Fitting an antibody to an RCK N-terminal domain

How does an antibody grip a surface where charged side chains, greasy patches and exposed backbone lie side by side? Charges need partners, nonpolar groups need cover, and each new hydrogen bond has to compete with water. That is the problem posed by this site on an RCK N-terminal domain-containing protein from Chloroflexota.

The target, possibly one domain of the full protein: MIPNFCQYMKTLGLKLLTPTTCSWKLLRADWINERYTLYVIVVGCGTTGIKVAEWLMASGAEVTLIEKIAEKQRLADNLLGSVVVLGDGTMIDTQNTAGTERAALFISTLSSDEDNMLACQIAKHHFEVDRTIAMSGNPDNAKLLSLLGIDIVVDVTELITEKIQSLVAPMLVEDL

The starting antibody Fv: VH: EVQLVESGGGLVQPGGSLRLSCAASGFKISFGPQTWVRQAPGKGLEWVSVIFINGRTSYADSVKGRFTISRHNSKNTLFLQMNSLRAEDTAVYYCARQHNPRGLDVWGQGTTVTVSS VL: DIQMTQSPSSLSASVGDRVTITCRASQSIRKYLNWYQQKPGKAPKLLIFASSRLQTGAPSRFSGSGSGTDFTLTISSLQPEDFATYYCQQYYDFSEITFGQGTKLEIK

The two are predicted to dock like this:
Amino acid sequence: MIPNFCQYMKTLGLKLLTPTTCSWKLLRADWINERYTLYVIVVGCGTTGIKVAEWLMASGAEVTLIEKIAEKQRLADNLLGSVVVLGDGTMIDTQNTAGTERAALFISTLSSDEDNMLACQIAKHHFEVDRTIAMSGNPDNAKLLSLLGIDIVVDVTELITEKIQSLVAPMLVEDL
Amino acid sequence: EVQLVESGGGLVQPGGSLRLSCAASGFKISFGPQTWVRQAPGKGLEWVSVIFINGRTSYADSVKGRFTISRHNSKNTLFLQMNSLRAEDTAVYYCARQHNPRGLDVWGQGTTVTVSS
Amino acid sequence: DIQMTQSPSSLSASVGDRVTITCRASQSIRKYLNWYQQKPGKAPKLLIFASSRLQTGAPSRFSGSGSGTDFTLTISSLQPEDFATYYCQQYYDFSEITFGQGTKLEIK
């Protein structure tokens, strides 16, 4: 295990993972000697997927998106410069076309918790991607996804609720 | 429309220098790797250099130390500075967009560099 | 360094013929092989990526196959505009891409 992954990423000029989490698998020798840039796959070209992809690109990562709806794919390609693979991100063939086995990070931003789980499971176990991130809209599913081995589960409902609570709580106790 | 246009080619003597430019439109060069590929007269394609999104660069051994790839993101322009030119550097130079997984999906029309005395 | 070897180096064929061009990599490149078409005086044009995926705008008579080290480009019914030079290119090591030597397809 390499306990200083975030420091190593900073040494390479990669700031993408520094503020959140690190995986020691991203520091394997083949990463150090054979890759010049972080490759990330983002599933879903909704608003969240596009915003995550933009941030990743601005942070120095190369990004490919996967989108099954052709209209969404065309819109994202117009915004980001033709980086979307049209296909179902829960299908092995689509992930193969996107080069998932070369990805260091796989992020699924679909609205279906089941689809996010399936996409990340294929990426992790078939393509051996070092780190998977799945969004989950239902807090009950977020625990299940974590138990099923998804490396990072983003509980969207909990995050939104916590933010609203932090903004509203002072208003409830604030004097005149 | 996605487009790349090279310029700056010409005749130069051995040991000379030349700077090629590649102007991009319809996409941002800062959002993907950008590549130079050359083709000597009557020969096949030879990769020259790439610049990645994070600014890292890679060069073919035949040009390392003599050529420098760079970009100016606000002008949406890629450059190749070629120093210590040799006769074997005579070629048509193409810029191309590099995309994972599609490879070199957009090419310019090329600019000709001739190195002779 | 991944070396790409094309066969044949040149080929003569007639309009309507089925044409096959092969490409061999010096090591496994999985499906990360692209095919390009280049006409005289023109820039190369991407035809096929990921071994078998047809690029937008490429004619459906072009198809690709293969995985690992052995790859094939097939033109099902040769058209007059298909007389060109074809290059394979590995995109497995995308920090140092390499091309085959080219296959010149000429009219018989």

HC and LC mark the antibody's heavy and light chains, and numbering runs sequentially along each chain. All structures and binding outcomes here are predictions, with no measurements behind them. Each mutant is built from and compared with the current lead, initially the starting antibody.

What does HC N100T do in CDR-H3? HC Asn100 rests against target Tyr39, hydrogen bonds to target Arg102, and uses its backbone to bond with target Glu62 and Thr64.

Result: The mutant is a better predicted binder and becomes the current lead. The threonine lies against target Tyr39 and Arg102, keeps the backbone bond to Glu62 and adds a side-chain bond to it. HC His99 takes over the bond to target Thr64, while LC Arg30 loses its salt bridge with target Glu101. Threonine probably suits this spot by offering both a hydroxyl and a methyl group.

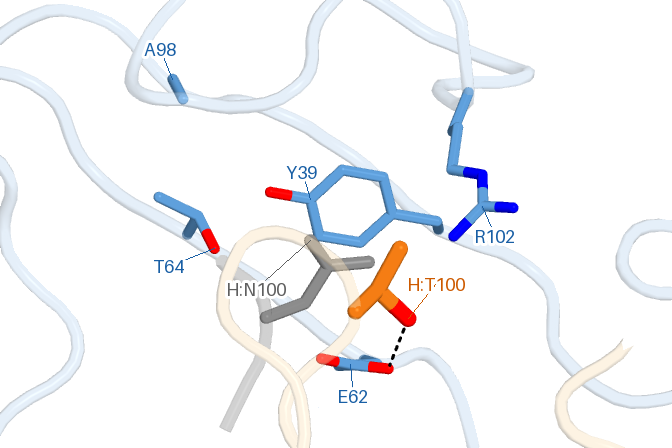
HC N100T near target Tyr39, Glu62 and Arg102, with the old side chain gray, the new one orange and target residues blue. Each close-up shows one of several predicted models, with close polar atoms joined by dashes; a bond that most other predictions lack is treated as absent in the text.

How does HC F31W fare? HC Phe31, in CDR-H1, leans on target Met57.

Result: It is predicted to bind better, and the replacement is kept. Tryptophan touches both target Met57 and Leu80. The broader ring likely covers more of this nonpolar patch, making up for lost contacts between HC Phe27 and target Gly81 and between HC Arg56 and the target Arg35 backbone.

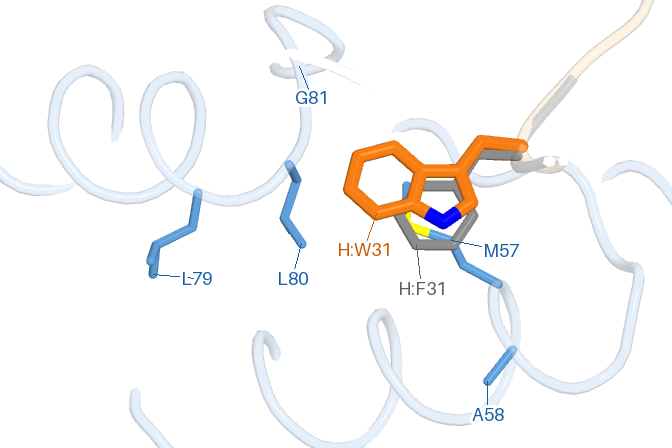
HC F31W with target Met57, Leu79 and Leu80.

What happens with HC P101A and LC Q55H together? HC Pro101 sits against target Tyr39 and Ala98, while LC Gln55 has no lasting contact with the target.

Result: The pair gives a better predicted binder, and both replacements carry forward. The alanine only grazes target Tyr39 and residues 97 to 99, and the histidine makes no consistent contact. HC Arg102 gains a hydrogen bond to the target Ser82 backbone. Removing proline may let the loop settle differently, but this mutant cannot apportion the credit.

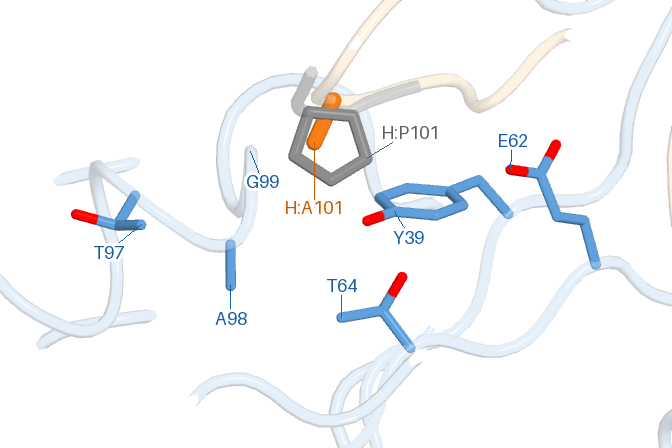
HC P101A beside target Tyr39, Thr97, Ala98 and Gly99.

What about combining HC P33D with LC Y91R? HC Pro33 brushes target Thr37 and Glu62, and the backbone of LC Tyr91 hydrogen bonds to target Arg102.

Result: This mutant is predicted to bind far worse and is dropped. It yields no reliable model of the complex, so its contacts are unknown. In the earlier arrangement, aspartate would lie near target Glu62 and arginine near target Arg102. Repulsion is plausible at either spot, but neither replacement can be singled out.

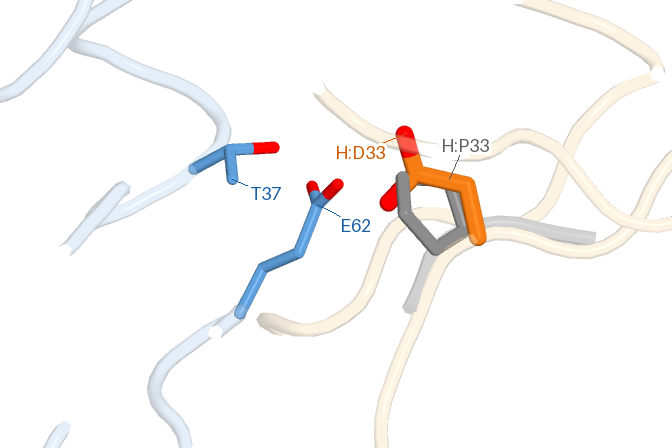
HC P33D laid onto the earlier design's pose, near target Thr37 and Glu62.

Does LC D93T matter? LC Asp93 is in CDR-L3 and makes no regular contact with the target.

Result: A far poorer predicted binder emerges, and the aspartate stays. Threonine does not engage the target either, yet the antibody shifts position. HC Val2 leaves target Gly81 and Ser82, HC Phe52 leaves target Tyr36, and new contacts form with target Glu62, Val83 and Val84. Local contacts do not explain this, though the aspartate may help shape its loop.

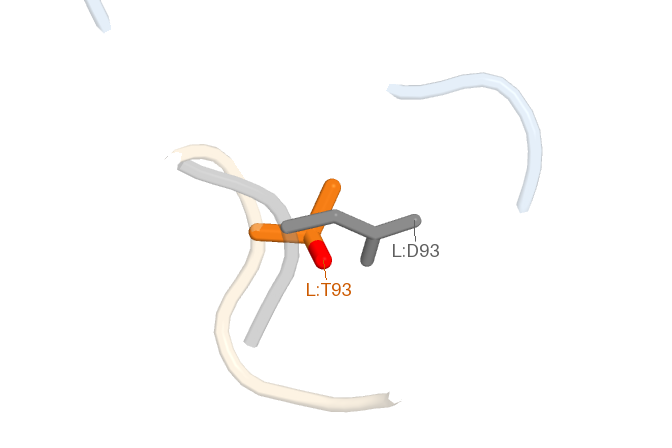
LC D93T with the old binder laid onto the new pose and no target residue close enough to draw.

What follows from HC W31I? HC Trp31 spans target Met57 and Leu80.

Result: The mutant is predicted to bind worse, so tryptophan remains. Isoleucine holds on to target Met57 but misses Leu80, although HC Phe27 regains target Gly81. Phenylalanine also misses that leucine, which suggests that reach matters here as well as greasiness.

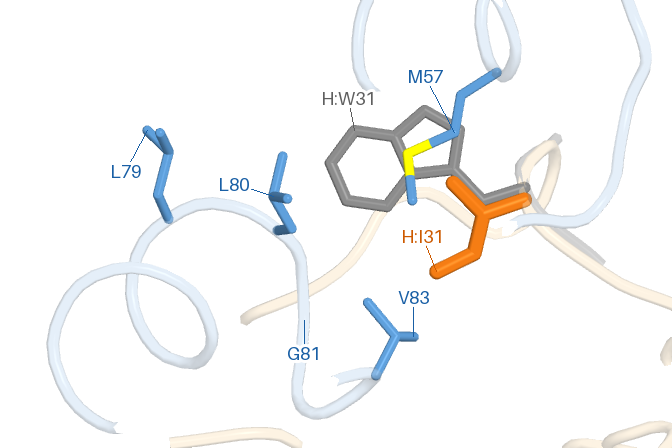
HC W31I with target Met57, Leu79 and Leu80.

How does CDR-L1 respond to LC Y32T? LC Tyr32 hydrogen bonds to target Glu101 and lies along both Glu101 and Arg102.

Result: It is a far poorer predicted binder and is set aside. Threonine makes only glancing contact with target Arg102. Next door, LC Lys31 loses its bond to target Asn96 and its salt bridge with Glu101, and LC Arg53 moves from target Asn96 to Thr97. Threonine has a hydroxyl too, but apparently lacks the length and flat face that support this network.

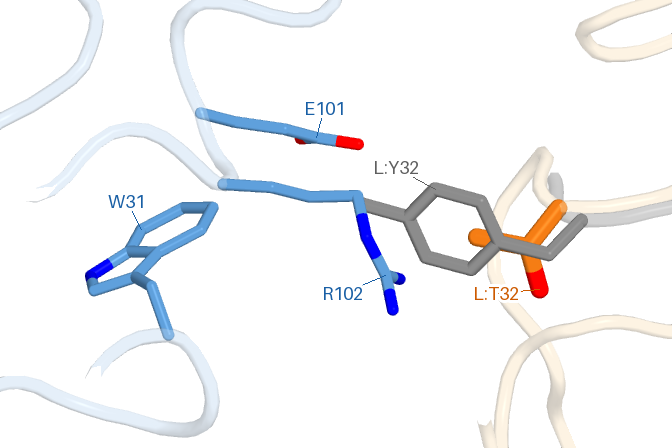
LC Y32T near target Trp31, Glu101 and Arg102.

What is the effect of LC F94L? LC Phe94, in CDR-L3, rests on target Arg102.

Result: Predicted binding is about the same, and the current lead stands. Leucine contacts target Tyr36 as well as Arg102. LC Ser95 gains a hydrogen bond to target Tyr36, and LC Arg30 a salt bridge with target Glu101, without clear benefit. An aromatic ring seems optional here.

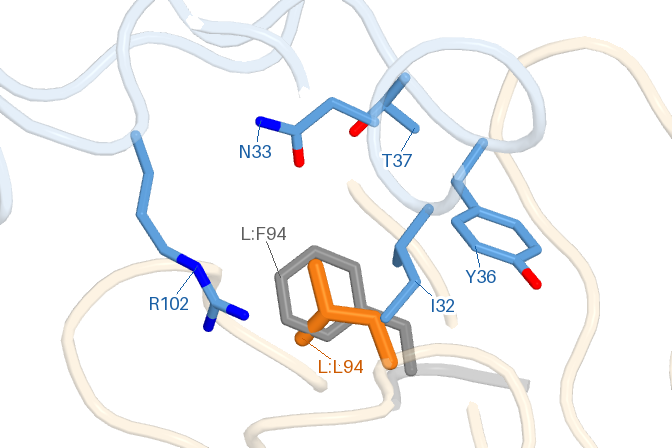
LC F94L with target Tyr36, Thr37 and Arg102.

And HC P33G? HC Pro33, in CDR-H1, has only light contact with target Thr37 and Glu62.

Result: The mutant is predicted to bind about as well, and proline is retained. Glycine makes no persistent contact. HC Ile53 picks up target Ala61, while LC Phe94 loses target Arg102. The proline's marginal contacts probably contribute little.

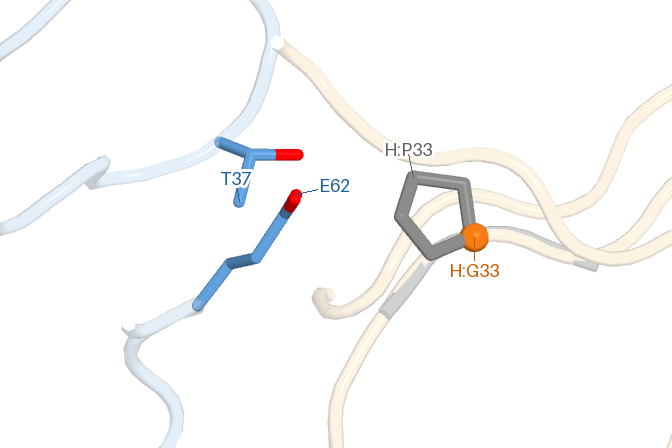
HC P33G near target Thr37 and Glu62.

What does LC F94W bring? The current lead still has LC Phe94 against target Arg102.

Result: This is a poorer predicted binder, and it is not kept. Tryptophan touches the same arginine and finds no new partner, so the contacts do not explain the decline. Since phenylalanine and leucine perform alike, the larger ring may simply be harder to accommodate.

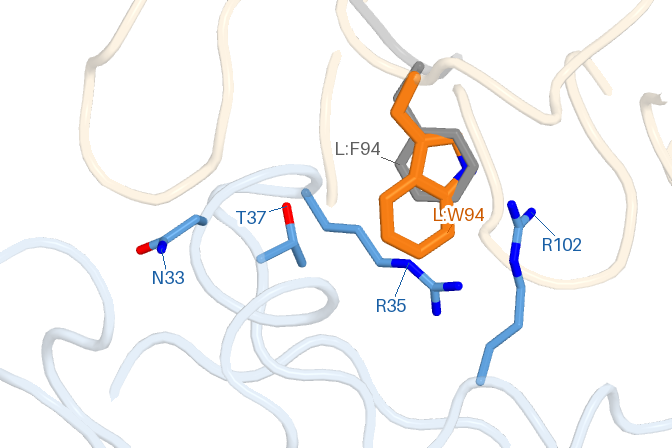
LC F94W with target Asn33, Arg35, Thr37 and Arg102.

What if HC A101P restores the original proline, with LC His55 left in place? HC Ala101 skims target Tyr39, Thr97, Ala98 and Gly99.

Result: The reversion is predicted to bind worse, so alanine stays. Proline again presses on target Tyr39 and Ala98, and HC Arg102 gains a bond to the target Val84 backbone. This isolates a benefit from alanine despite its lighter contacts, perhaps because proline constrains CDR-H3 unfavorably. What LC His55 contributes remains unknown.

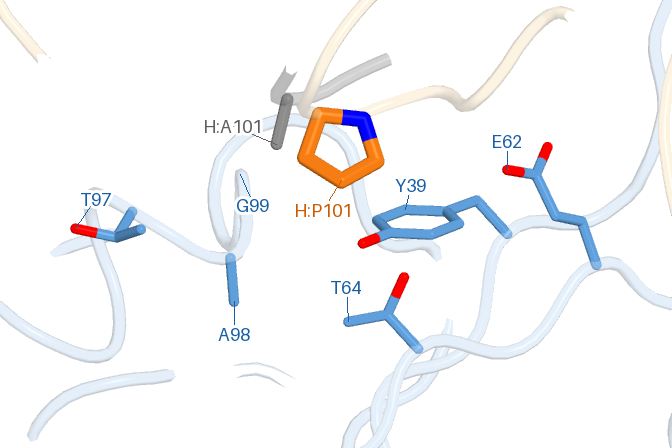
HC A101P beside target Tyr39, Thr97, Ala98 and Gly99.

How does HC F52G play out in CDR-H2? HC Phe52 lies against target Tyr36.

Result: The mutant is a poorer predicted binder and goes no further. Glycine hardly reaches the tyrosine. HC Ile53 gains a backbone bond to target Tyr36 and contact with Ala61, and LC Arg30 pairs with target Glu101. These gains apparently cannot replace the aromatic contact, and glycine may also loosen the loop.

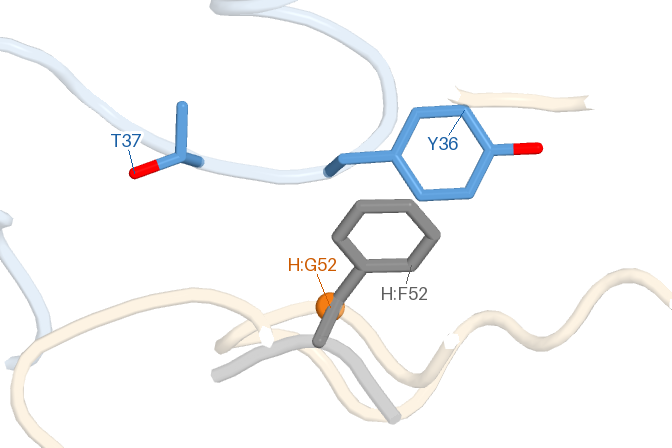
HC F52G near target Tyr36 and Thr37.

What comes of LC K31D with LC Y92G? LC Lys31 hydrogen bonds to target Asn96 and forms a salt bridge with Glu101, while the LC Tyr92 backbone bonds to target Arg102.

Result: The combination is predicted to bind far worse and is discarded. Aspartate puts a negative charge beside target Glu101, and glycine only brushes Arg102. LC Arg30 does pair with the glutamate. Charge repulsion and the lost bonds are likely causes, though the two replacements cannot be weighed separately.

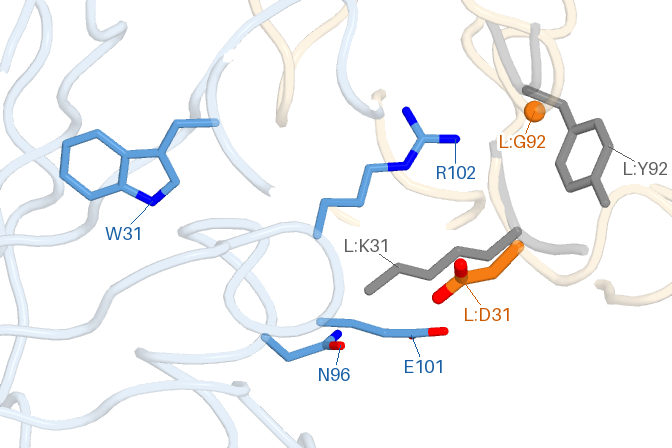
LC K31D and LC Y92G near target Asn96, Glu101 and Arg102.

How do HC G26L and HC R97Q act together? HC Gly26 grazes target Gly81, and HC Arg97 hydrogen bonds to the backbone of target Gly81 and Ser82.

Result: They make a poorer predicted binder, and neither is adopted. Leucine just reaches target Asn78, and glutamine has no stable contact. Bonds from HC His99 to target Thr64 and from LC Lys31 to target Asn96 also disappear, though others form with target Val84 and Glu101. Glutamine may be too short to do arginine's job, but the leucine could share the blame.

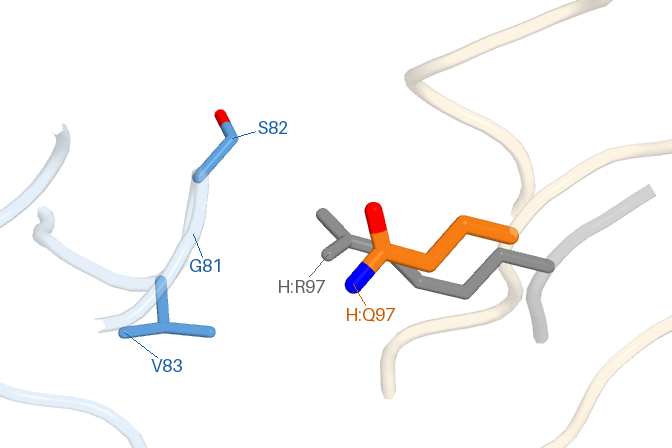
HC R97Q near target Gly81, Ser82 and Val83.

What does HC R56Y change? HC Arg56, in CDR-H2, lies along target Tyr36.

Result: Predicted binding is essentially unchanged, and arginine stays. Tyrosine contacts both target Arg35 and Tyr36, while LC Arg53 loses touch with target Asn96. Either side chain can probably supply a flat surface here.

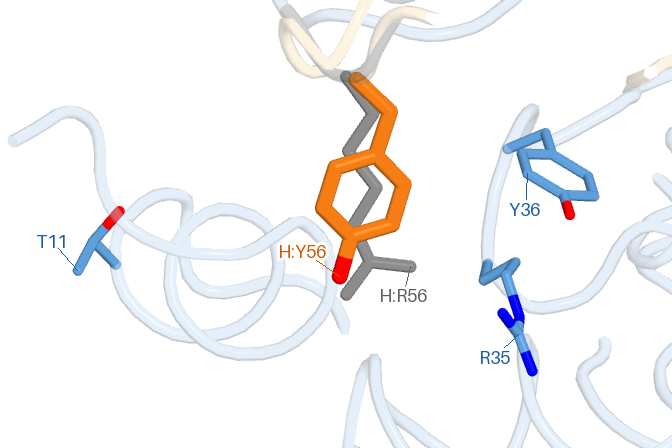
HC R56Y with target Thr11, Arg35 and Tyr36.

The best design overall carries HC F31W, HC N100T, HC P101A and LC Q55H. It is predicted to bind far better than the starting antibody, with a confidently modelled interface.

Its sequence: VH: EVQLVESGGGLVQPGGSLRLSCAASGFKISWGPQTWVRQAPGKGLEWVSVIFINGRTSYADSVKGRFTISRHNSKNTLFLQMNSLRAEDTAVYYCARQHTARGLDVWGQGTTVTVSS VL: DIQMTQSPSSLSASVGDRVTITCRASQSIRKYLNWYQQKPGKAPKLLIFASSRLHTGAPSRFSGSGSGTDFTLTISSLQPEDFATYYCQQYYDFSEITFGQGTKLEIK

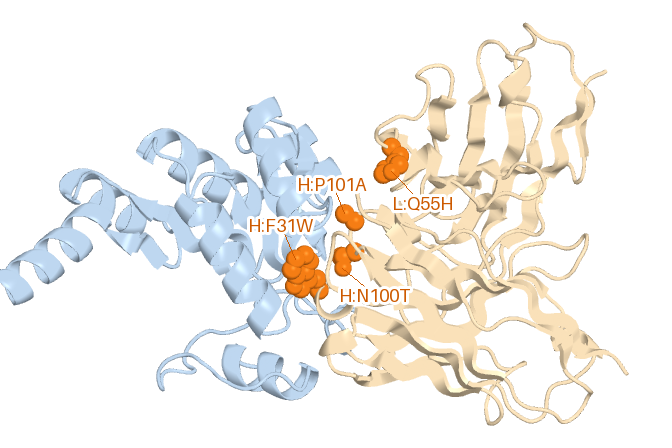
The whole final complex, with the target pale blue, the binder pale orange and side chains that differ from the start as orange spheres.

So what does this target want? The predictions favor a broad aromatic at HC 31 to cover target Met57 and Leu80, and phenylalanine at HC 52 against target Tyr36. In CDR-H3 they favor threonine at HC 100, bonding to target Glu62 beside Tyr39, followed by alanine at HC 101. Around target Glu101 and Arg102, they favor tyrosine at LC 32 and a medium-sized nonpolar side chain at LC 94. On the weaker evidence of paired replacements, they also favor HC Arg97 facing the target Gly81 and Ser82 backbone, and LC Lys31 facing target Glu101.

HC 33 tolerates glycine, and HC 56 tolerates tyrosine. The predictions argue against shrinking HC 31, HC 52 or LC 32, against proline at HC 101 or tryptophan at LC 94, and probably against placing like charges beside target Glu62, Glu101 or Arg102. They also favor leaving LC Asp93 alone, even though it has no consistent partner on the target.